Editing a minibinder against an M15 family metallopeptidase

The target is an M15 family metallopeptidase from a Myxococcales bacterium, possibly a single domain of the protein. The binding site consists mostly of loops, with short stretches of helix and strand, and is rich in arginine, lysine and histidine.

Target sequence: MKALTLLGVLVVVGPGLARAEGETCTYETYAWSVKKKKGVGHTTVRKQRSELTAEEKDPDDPRCTVCSEDQTTVRVDGLPAVTVCTHYAAQVEQALTTIRDSKQFDVKKLVGYRVGRTRGRVVDGLRTQFSNHSYGTAIDINDRQNALYNHCRTKGVPQTAADIAHCKRGIGGHWRPKKAPRVTIREGDVVHRAFTAFWKWGGARTDKIKDFMHFSLTGE

Starting binder: QEYSVLEILKFYLNMLEDMLFDIVKAMEKSSGGLKKALKDLAESMAEYIDALYDLIEFVEENQ

Predicted starting complex, target first:
């Protein structure tokens, strides 16, 4: 009876069953453990859109949420697929198409939408805030060649590896704009121009972080 | 347990990067001949780290 009642509510016309599929929010998530250096507490969240909290919506574009239903997978022939917020899918597709057609840059890896608490204050060893990737409003390109660096004191946008020699490398592989130009994102290249038409580049951040792989609404 | 060659090389890379970070910080707090000596050391370490990184990439591409 209880299992049948739950199934009946999902399919029967009524307040709970008259809801269109567009009213549903489903996402898988985790929290980053600083000590274990991995995601933990993996779970699936299923709720109604009316139950979304402010933190489950991108504060810089609330049309983009943690919900898998708000995402579109972009497929550009010859490139890896990537999932992003539907409202940016056309712009991402155009940017990736421009990059591919330029033949100036080799896209090795793309990471878009993924829901995880990987930012913010640490409470009980766990990160507490959703990243921009959680809303599908961020993309990482070639992380193995475009690392995040912290403790940077570089003024302006780095142009060479020497400009970040004082930084501490975090996640990703060495940023080598002169040695590996075809996989390394640089200010003014085709990748930077294509994505900064609508998002910001993490390599141009003015704080102590240079996140060369990353493009998002805020650059964070 | 037992570490692969690749795991060992990556461990050394991270250690050397941490050492270089500390040497650069020391250089920036120094002046005169000490600063120049630390700068020379940092440049030599950066070259070594770069070569180690190239070795690691070669191993990864050929496994």
């Amino acid at each position: 009876m209880k299992a049948l009642t739950l199934l009946g509510v999902l399919v029967v016309v009524g307040p709970g069953l008259a809801r269109a599929e567009g009213e549903t929010c489903t996402y898988e998530t985790y929290a980053w453990s600083v000590k274990k250096k991995k995601g933990v507490g993996h779970t699936t969240v299923r709720k109604q859109r009316s139950e979304l909290t402010a933190e489950e919506k991108d504060p810089d574009d609330p049309r983009c949420t943690v919900c898998s239903e708000d995402q579109t997978t972009v497929r550009v022939d010859g490139l890896p697929a990537v999932t992003v917020c539907t409202h940016y899918a056309a712009q991402v597709e155009q940017a990736l198409t421009t990059i591919r057609d330029s033949k100036q840059f080799d896209v090795k890896k793309l990471v878009g939408y993924r829901v995880g608490r990987t930012r913010g204050r640490v409470v009980d060893g766990l990160r507490t805030q959703f990243s921009n990737h959680s809303y599908g409003t961020a993309i990482d390109i070639n992380d193995r060649q475009n690392a995040l660096y912290n403790h940077c004191r570089t003024k302006g946008v780095p142009q060479t590896a020497a400009d970040i020699a004082h930084c501490k490398r975090g996640i990703g592989g060495h940023w080598r704009p002169k040695k590996a130009p075809r996989v390394t994102i640089r200010e003014g290249d085709v990748v930077h121009r294509a994505f900064t038409a609508f998002w910001k580049w993490g390599g141009a951040r003015t704080d102590k972080i240079k996140d060369f792989m990353h493009f998002s609404l805020t650059g964070e | 347990q037992e570490y692969s060659v690749l795991e060992i090389l990556k461990f050394y890379l991270n250690m050397l990067e941490d050492m270089l970070f500390d040497i650069v910080k020391a250089m920036e707090k120094s002046s005169g001949g000490l600063k120049k000596a630390l700068k020379d050391l940092a440049e030599s370490m950066a070259e070594y780290i770069d070569a180690l990184y190239d070795l690691i990439e070669f191993v990864e591409e050929n496994q």

All structures and binding outcomes here are computed, not measured. The 63-residue binder meets the site with two helices. Helix 1 lies along target Arg153 and His166 through Arg169, while helix 2 faces target Arg144, Gly173, His174, Arg176 and Lys179. Every residue numbered above 63 belongs to the target. Each round edits the reference, the best design so far, and is compared with it.

1. The edits are glutamate 17 to proline, tyrosine 53 to aspartate and glutamate 57 to arginine. In the starting binder, Glu17 forms a salt bridge with target Arg169 and a hydrogen bond to His174. Tyr53 rests on Gly173, His174 and Arg176 and hydrogen-bonds to the backbone of Arg144 and His174, while Glu57 pairs with Arg176. With these edits, the binder may well bind the target far less avidly. No reliable pose emerges, and the start remains the reference. A proline within a helix, a lost aromatic ring and a positive charge facing Arg176 could each contribute.

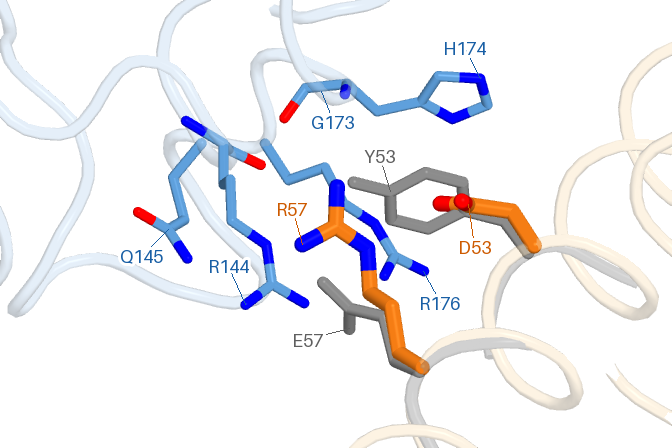
Tyrosine 53 to aspartate and glutamate 57 to arginine, laid onto the earlier pose, with old side chains gray, new ones orange, and target Arg144, Gln145, Gly173, His174 and Arg176 blue. Here and below, any dashes link polar atoms that lie close in one sampled model; the text goes by what most predictions agree on, which may be fewer bonds.

2. This round changes leucine 13 to valine, isoleucine 23 to threonine and glutamate 43 to aspartate. Leu13 grazes target Arg169 and His174, and the others make no lasting target contact. On a quick pass, the set seems to hurt predicted binding badly, and it is dropped. The binder cannot be placed with confidence, and the old contacts do not explain why. All three new residues are poorer helix formers, so the fold may suffer, but no single edit is isolated.

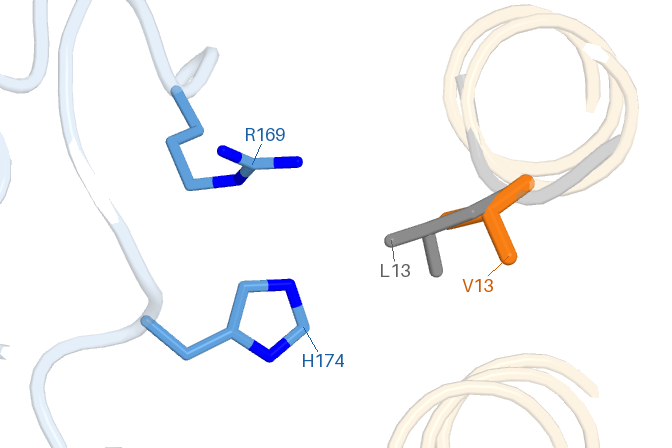
Leucine 13 to valine, laid onto the earlier pose beside target Arg169 and His174.

3. The edits are glutamate 28 to aspartate and aspartate 40 to glutamate. Glu28, on helix 1, forms a salt bridge with target Arg153, while Asp40 has no steady partner on the target. The pair renders the binder more potent in predicted binding, and both edits enter the reference. Asp28 keeps the bridge and adds a hydrogen bond to target His166. The shorter acid plausibly fits both partners, though Glu40 may also contribute.

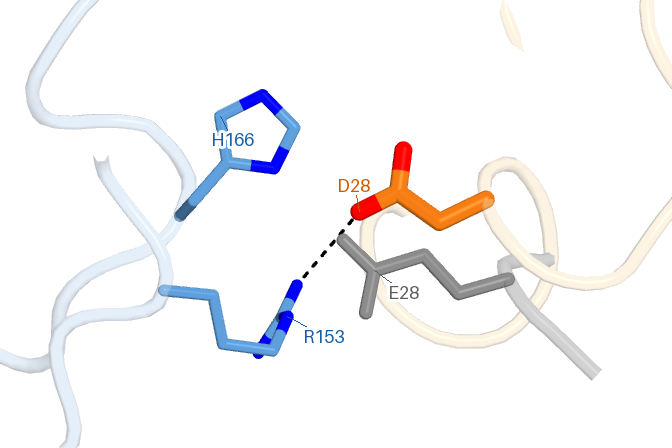
Glutamate 28 to aspartate, with target Arg153 and His166.

4. The edit is phenylalanine 21 to tryptophan, at a helix 1 ring that lies against target His166, Cys167 and Lys168. After this edit, the binder is predicted to bind far more loosely, so Phe21 stays. No dependable pose is found. The larger indole may not fit the surface that accommodates a phenyl ring.

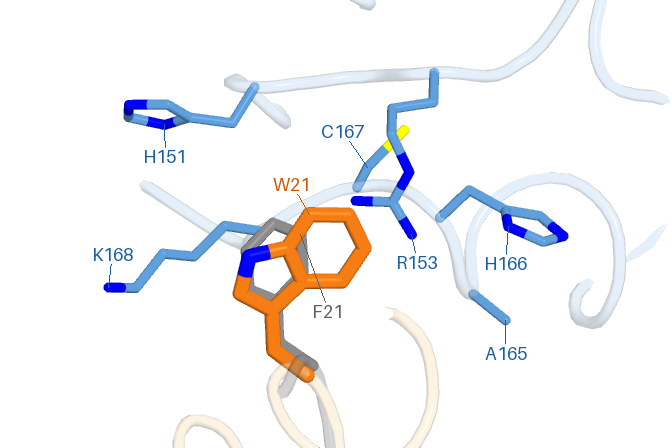
Phenylalanine 21 to tryptophan, laid onto the earlier pose near target His151, Arg153 and Ala165 through Lys168.

5. This round changes isoleucine 23 to threonine and aspartate 28 to glutamate. Ile23 has no steady target contact, whereas Asp28 engages target Arg153 and His166. The pair is strongly unfavorable for modelled binding, gives no trustworthy pose and is discarded. Glu28 is tolerated in the starting binder, and Thr23 also appears in round 2, so suspicion falls on the threonine, which may weaken the binder's own packing.

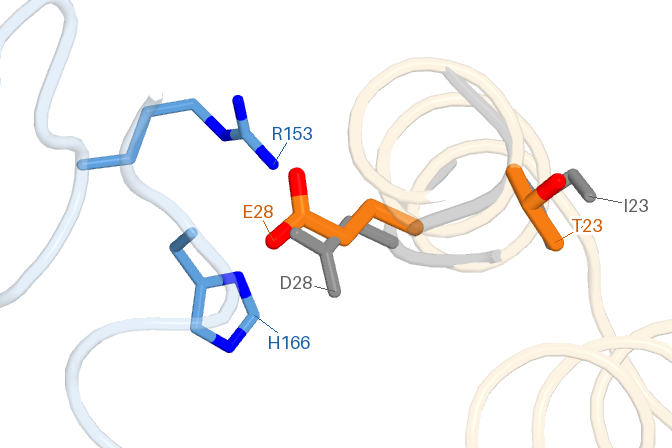
Aspartate 28 to glutamate and isoleucine 23 to threonine, laid onto the earlier pose with target Arg153 and His166.

6. The edit is glutamate 57 to proline, at a helix 2 acid paired with target Arg176. With it, the binder is expected to bind the target far less avidly, and the reference stands. Its placement becomes uncertain. Proline removes the charge and lacks the backbone hydrogen a helix needs, so it probably distorts helix 2.

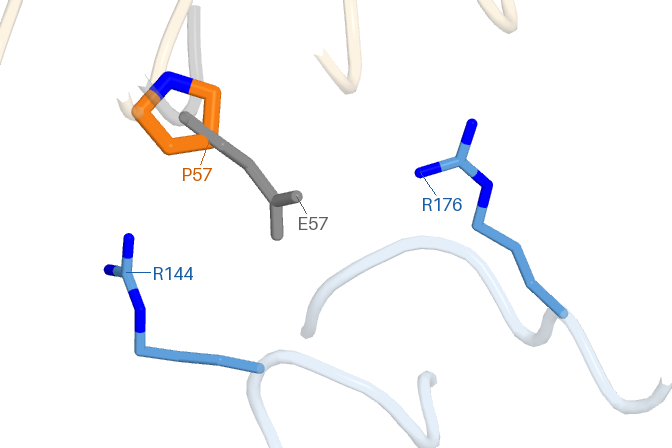
Glutamate 57 to proline, laid onto the earlier pose beside target Arg144 and Arg176.

7. The edit is asparagine 14 to lysine, at a helix 1 residue that brushes target Arg169. On a quick pass, it seems to help predicted binding, and Lys14 joins the reference. The lysine hydrogen-bonds to the backbone of Arg169, although binder Asp18 loses its salt bridge with target Lys168. Its longer reach probably explains how a positive side chain can be useful on so basic a surface.

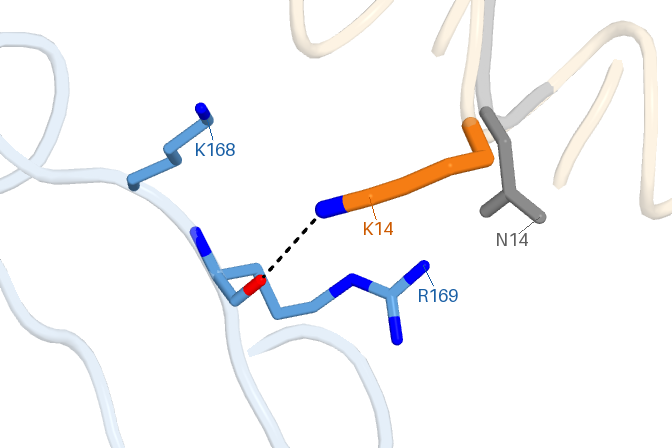
Asparagine 14 to lysine, with target Lys168 and Arg169.

8. The edits are leucine 13 to phenylalanine, glutamate 17 to leucine and aspartate 54 to glutamate. Leu13 skims target Arg169 and His174, Glu17 bonds to both, and Asp54 forms salt bridges with Arg176 and Lys179. The set renders the binder much less potent in computed binding and is dropped. No convincing pose remains. Losing the acid opposite Arg169 is a plausible cause, but added bulk at 13 or length at 54 could also matter.

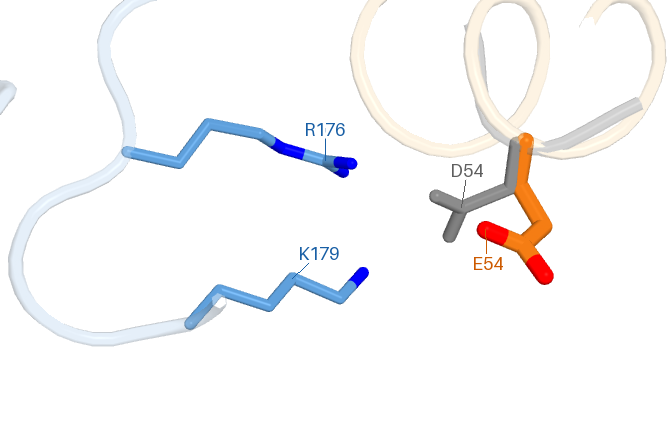
Aspartate 54 to glutamate, laid onto the earlier pose with target Arg176 and Lys179.

9. The edit is aspartate 28 to asparagine, at the side chain linking target Arg153 and His166. After it, the binder is predicted to bind far more loosely, and Asp28 is retained. The complex has no reliable arrangement. Asparagine is nearly the same size but neutral, which suggests that the negative charge facing Arg153 matters.

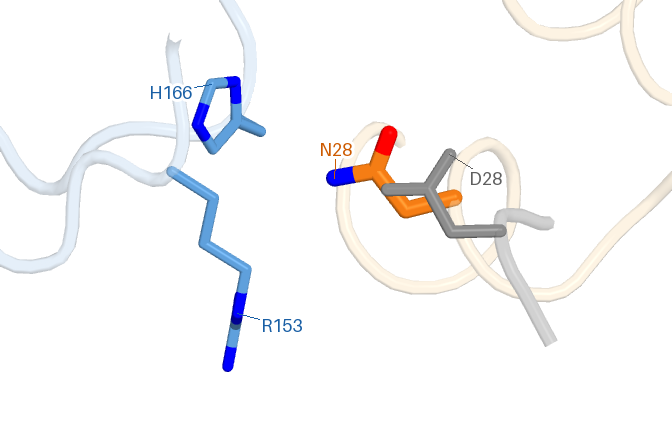
Aspartate 28 to asparagine, with target Arg153 and His166.

10. The edit is tyrosine 53 to tryptophan. Tyr53 still lies on target Gly173, His174 and Arg176 and bonds to the backbone of Arg144 and His174. The edit is unfavorable for predicted binding, so the reference stands. Trp53 keeps its packing against Gly173 and His174 but loses Arg176 and the backbone bonds, and binder Phe21 loses touch with target His151. Leaving those backbone groups without a binder partner is the likely cost.

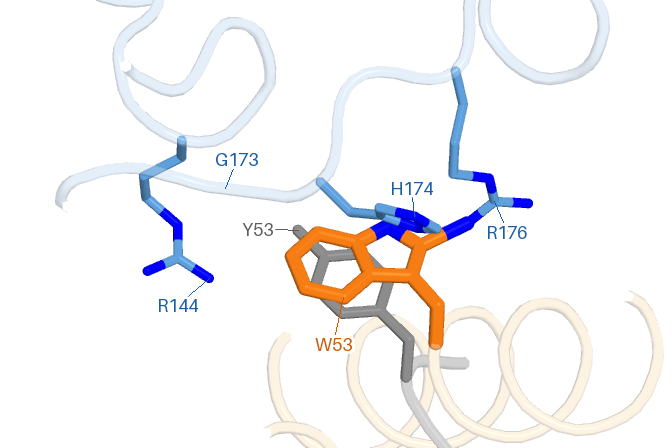
Tyrosine 53 to tryptophan, with target Arg144, Gly173, His174 and Arg176.

11. This round changes lysine 14 to arginine, phenylalanine 21 to leucine and tyrosine 53 to arginine. Lys14 bonds to the target backbone at Arg169, Phe21 covers His151 and His166 through Lys168, and Tyr53 holds the His174 loop and the Arg144 backbone. With these edits, the binder is expected to bind far less avidly, and none is kept. No pose is credible. Removing both rings and adding positive charge near Arg176 could each be responsible.

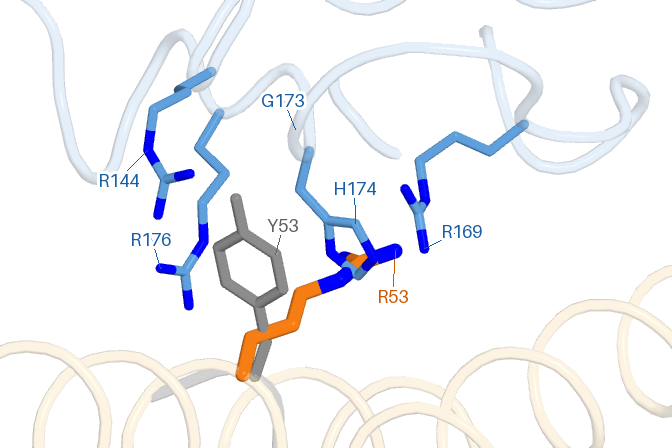
Tyrosine 53 to arginine, laid onto the earlier pose among target Arg144, Arg169, Gly173, His174 and Arg176.

12. The edits are tyrosine 53 to tryptophan, glutamate 57 to tyrosine and glutamate 61 to aspartate. Tyr53 has the contacts described in round 10, while neither Glu57 nor Glu61 steadily touches the target in this reference. On a quick pass, the set seems to help modelled binding, and all three are carried forward. Trp53 lies against target Arg169, Gly173 and His174. Tyr57 takes over the backbone bonds to Arg144 and His174 and rests against Arg144 and Arg176, and Asp61 pairs with Arg144. Binder Glu17 trades its His174 bond for packing against Arg169. Tyr57 may supply what tryptophan alone lacks, though its share cannot be separated from that of Asp61.

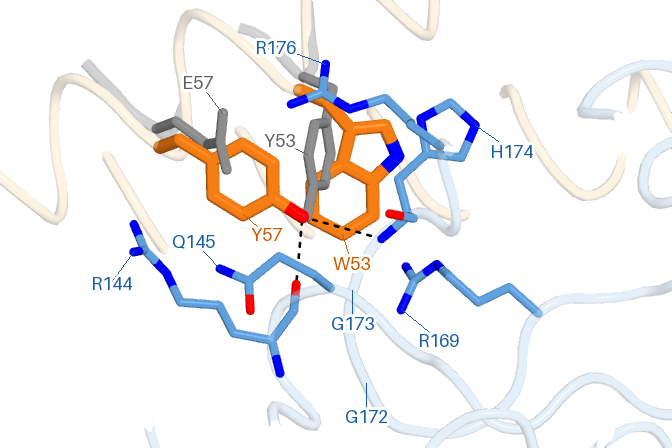
Tyrosine 53 to tryptophan and glutamate 57 to tyrosine, with target Arg144, Gln145, Arg169, Gly172 through His174 and Arg176.

13. The edit is tryptophan 53 to arginine, at the ring covering target Arg169, Gly173 and His174. It renders the binder far less potent in predicted binding, so Trp53 stays. The binder finds no settled position. Arginine probably gives up broad aromatic packing while being repelled by nearby target arginines.

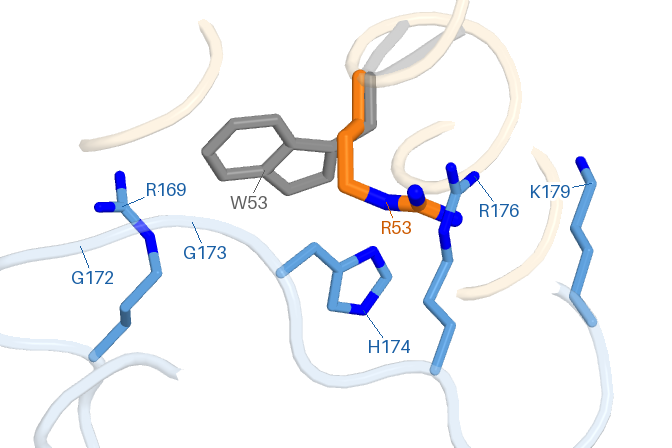
Tryptophan 53 to arginine, laid onto the earlier pose near target Arg169, Gly172 through His174, Arg176 and Lys179.

14. This round changes valine 24 to isoleucine and tryptophan 53 to tyrosine. Val24 touches the target helix at Ala165 and His166, and Trp53 covers Arg169, Gly173 and His174. After these edits, the binder is predicted to bind much more loosely, and both are dropped. Ile24 touches only His166. Tyr53 keeps the packing partners and hydrogen-bonds to Arg169 and the His174 backbone, but binder Tyr57 loses its own His174 bond. On helix 1, Lys25 loses contact with target Arg153, and Asp28 its bond to His166. The tyrosines may compete, or the larger Ile24 may shift helix 1.

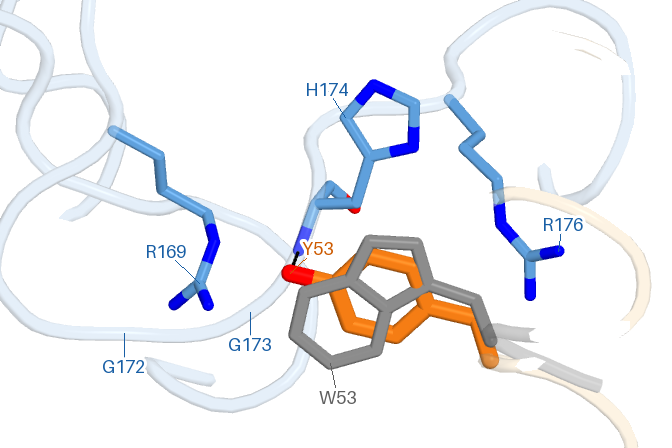
Tryptophan 53 to tyrosine, with target Arg169, Gly172 through His174 and Arg176.

15. The edit is leucine 13 to valine, at a residue in glancing contact with target Arg169. It is favorable for computed binding and enters the reference. Val13 still only grazes Arg169, but binder Leu20 now rests on target Ala165. The local contacts do not explain the gain, so a small settling of helix 1 is only a guess. The result points to the other edits as likelier causes of the loss in round 2.

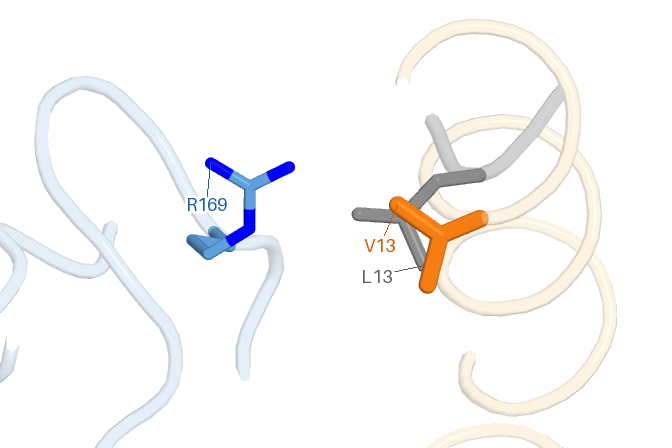
Leucine 13 to valine, with target Arg169.

16. The edits are tryptophan 53 to phenylalanine and glutamate 60 to glycine. Trp53 spans target Arg169, Gly173 and His174, while Glu60 lies against Arg144 and forms a salt bridge with it. With this pair, the binder is expected to bind far less avidly, and the reference stands. Phe53 reaches only His174, and Gly60 has no lasting contact. Binder Tyr57 loses its packing against Arg144 and Arg176, as does Phe21 against Arg153. The smaller ring, the missing acid and glycine's flexibility may all contribute.

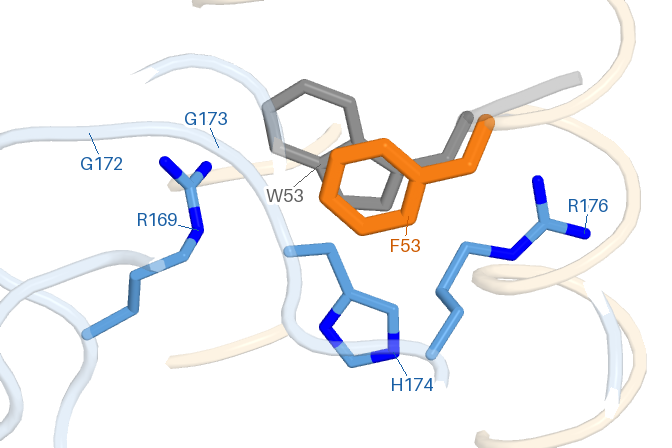
Tryptophan 53 to phenylalanine, with target Arg169, Gly172 through His174 and Arg176.

The best design overall comes from round 15 and is predicted to bind far better than the start, with a confidently modelled interface. It carries Val13, Lys14, Asp28, Glu40, Trp53, Tyr57 and Asp61.

Final binder: QEYSVLEILKFYVKMLEDMLFDIVKAMDKSSGGLKKALKELAESMAEYIDALWDLIYFVEDNQ

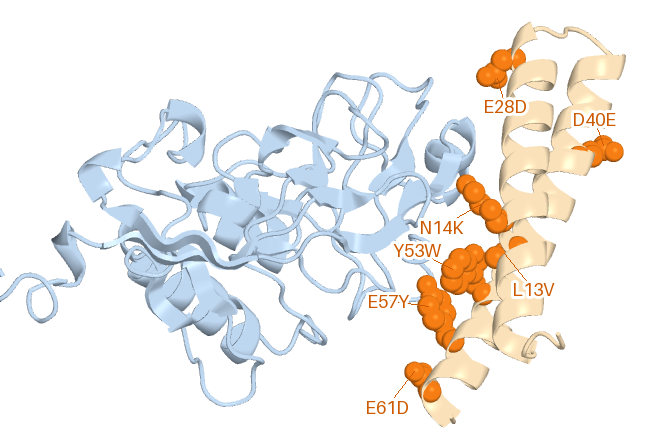
The whole final complex, with the target pale blue, the binder pale orange and side chains that differ from the start as orange spheres.

Against this target, the predictions favor aromatic rings flanked by acids that meet the site's basic residues. On binder helix 1, they favor Glu17 opposite target Arg169, Lys14 reaching that residue's backbone, and a short, charged Asp28 between Arg153 and His166. Phe21 supplies a ring of suitable size against His166 through Lys168, with Leu20 and Val24 packing alongside and valine preferred to leucine at 13.

On helix 2, they favor Trp53 over the target's Gly173 and His174, provided it comes with changes such as Tyr57, which takes up the backbone hydrogen bonds, and Asp61. Asp50 and Asp54 meet target Arg176 and Lys179, and Glu60 and Asp61 meet Arg144, although none of these acids is tested alone.

The predictions disfavor proline in the contacting helices, tryptophan at 21, a neutral amide at 28 and arginine at 53. With less certainty, since the edits come in groups, they also disfavor threonine at 23, losing the acid at 17 or 60, and a smaller ring at 53 once Tyr57 is present.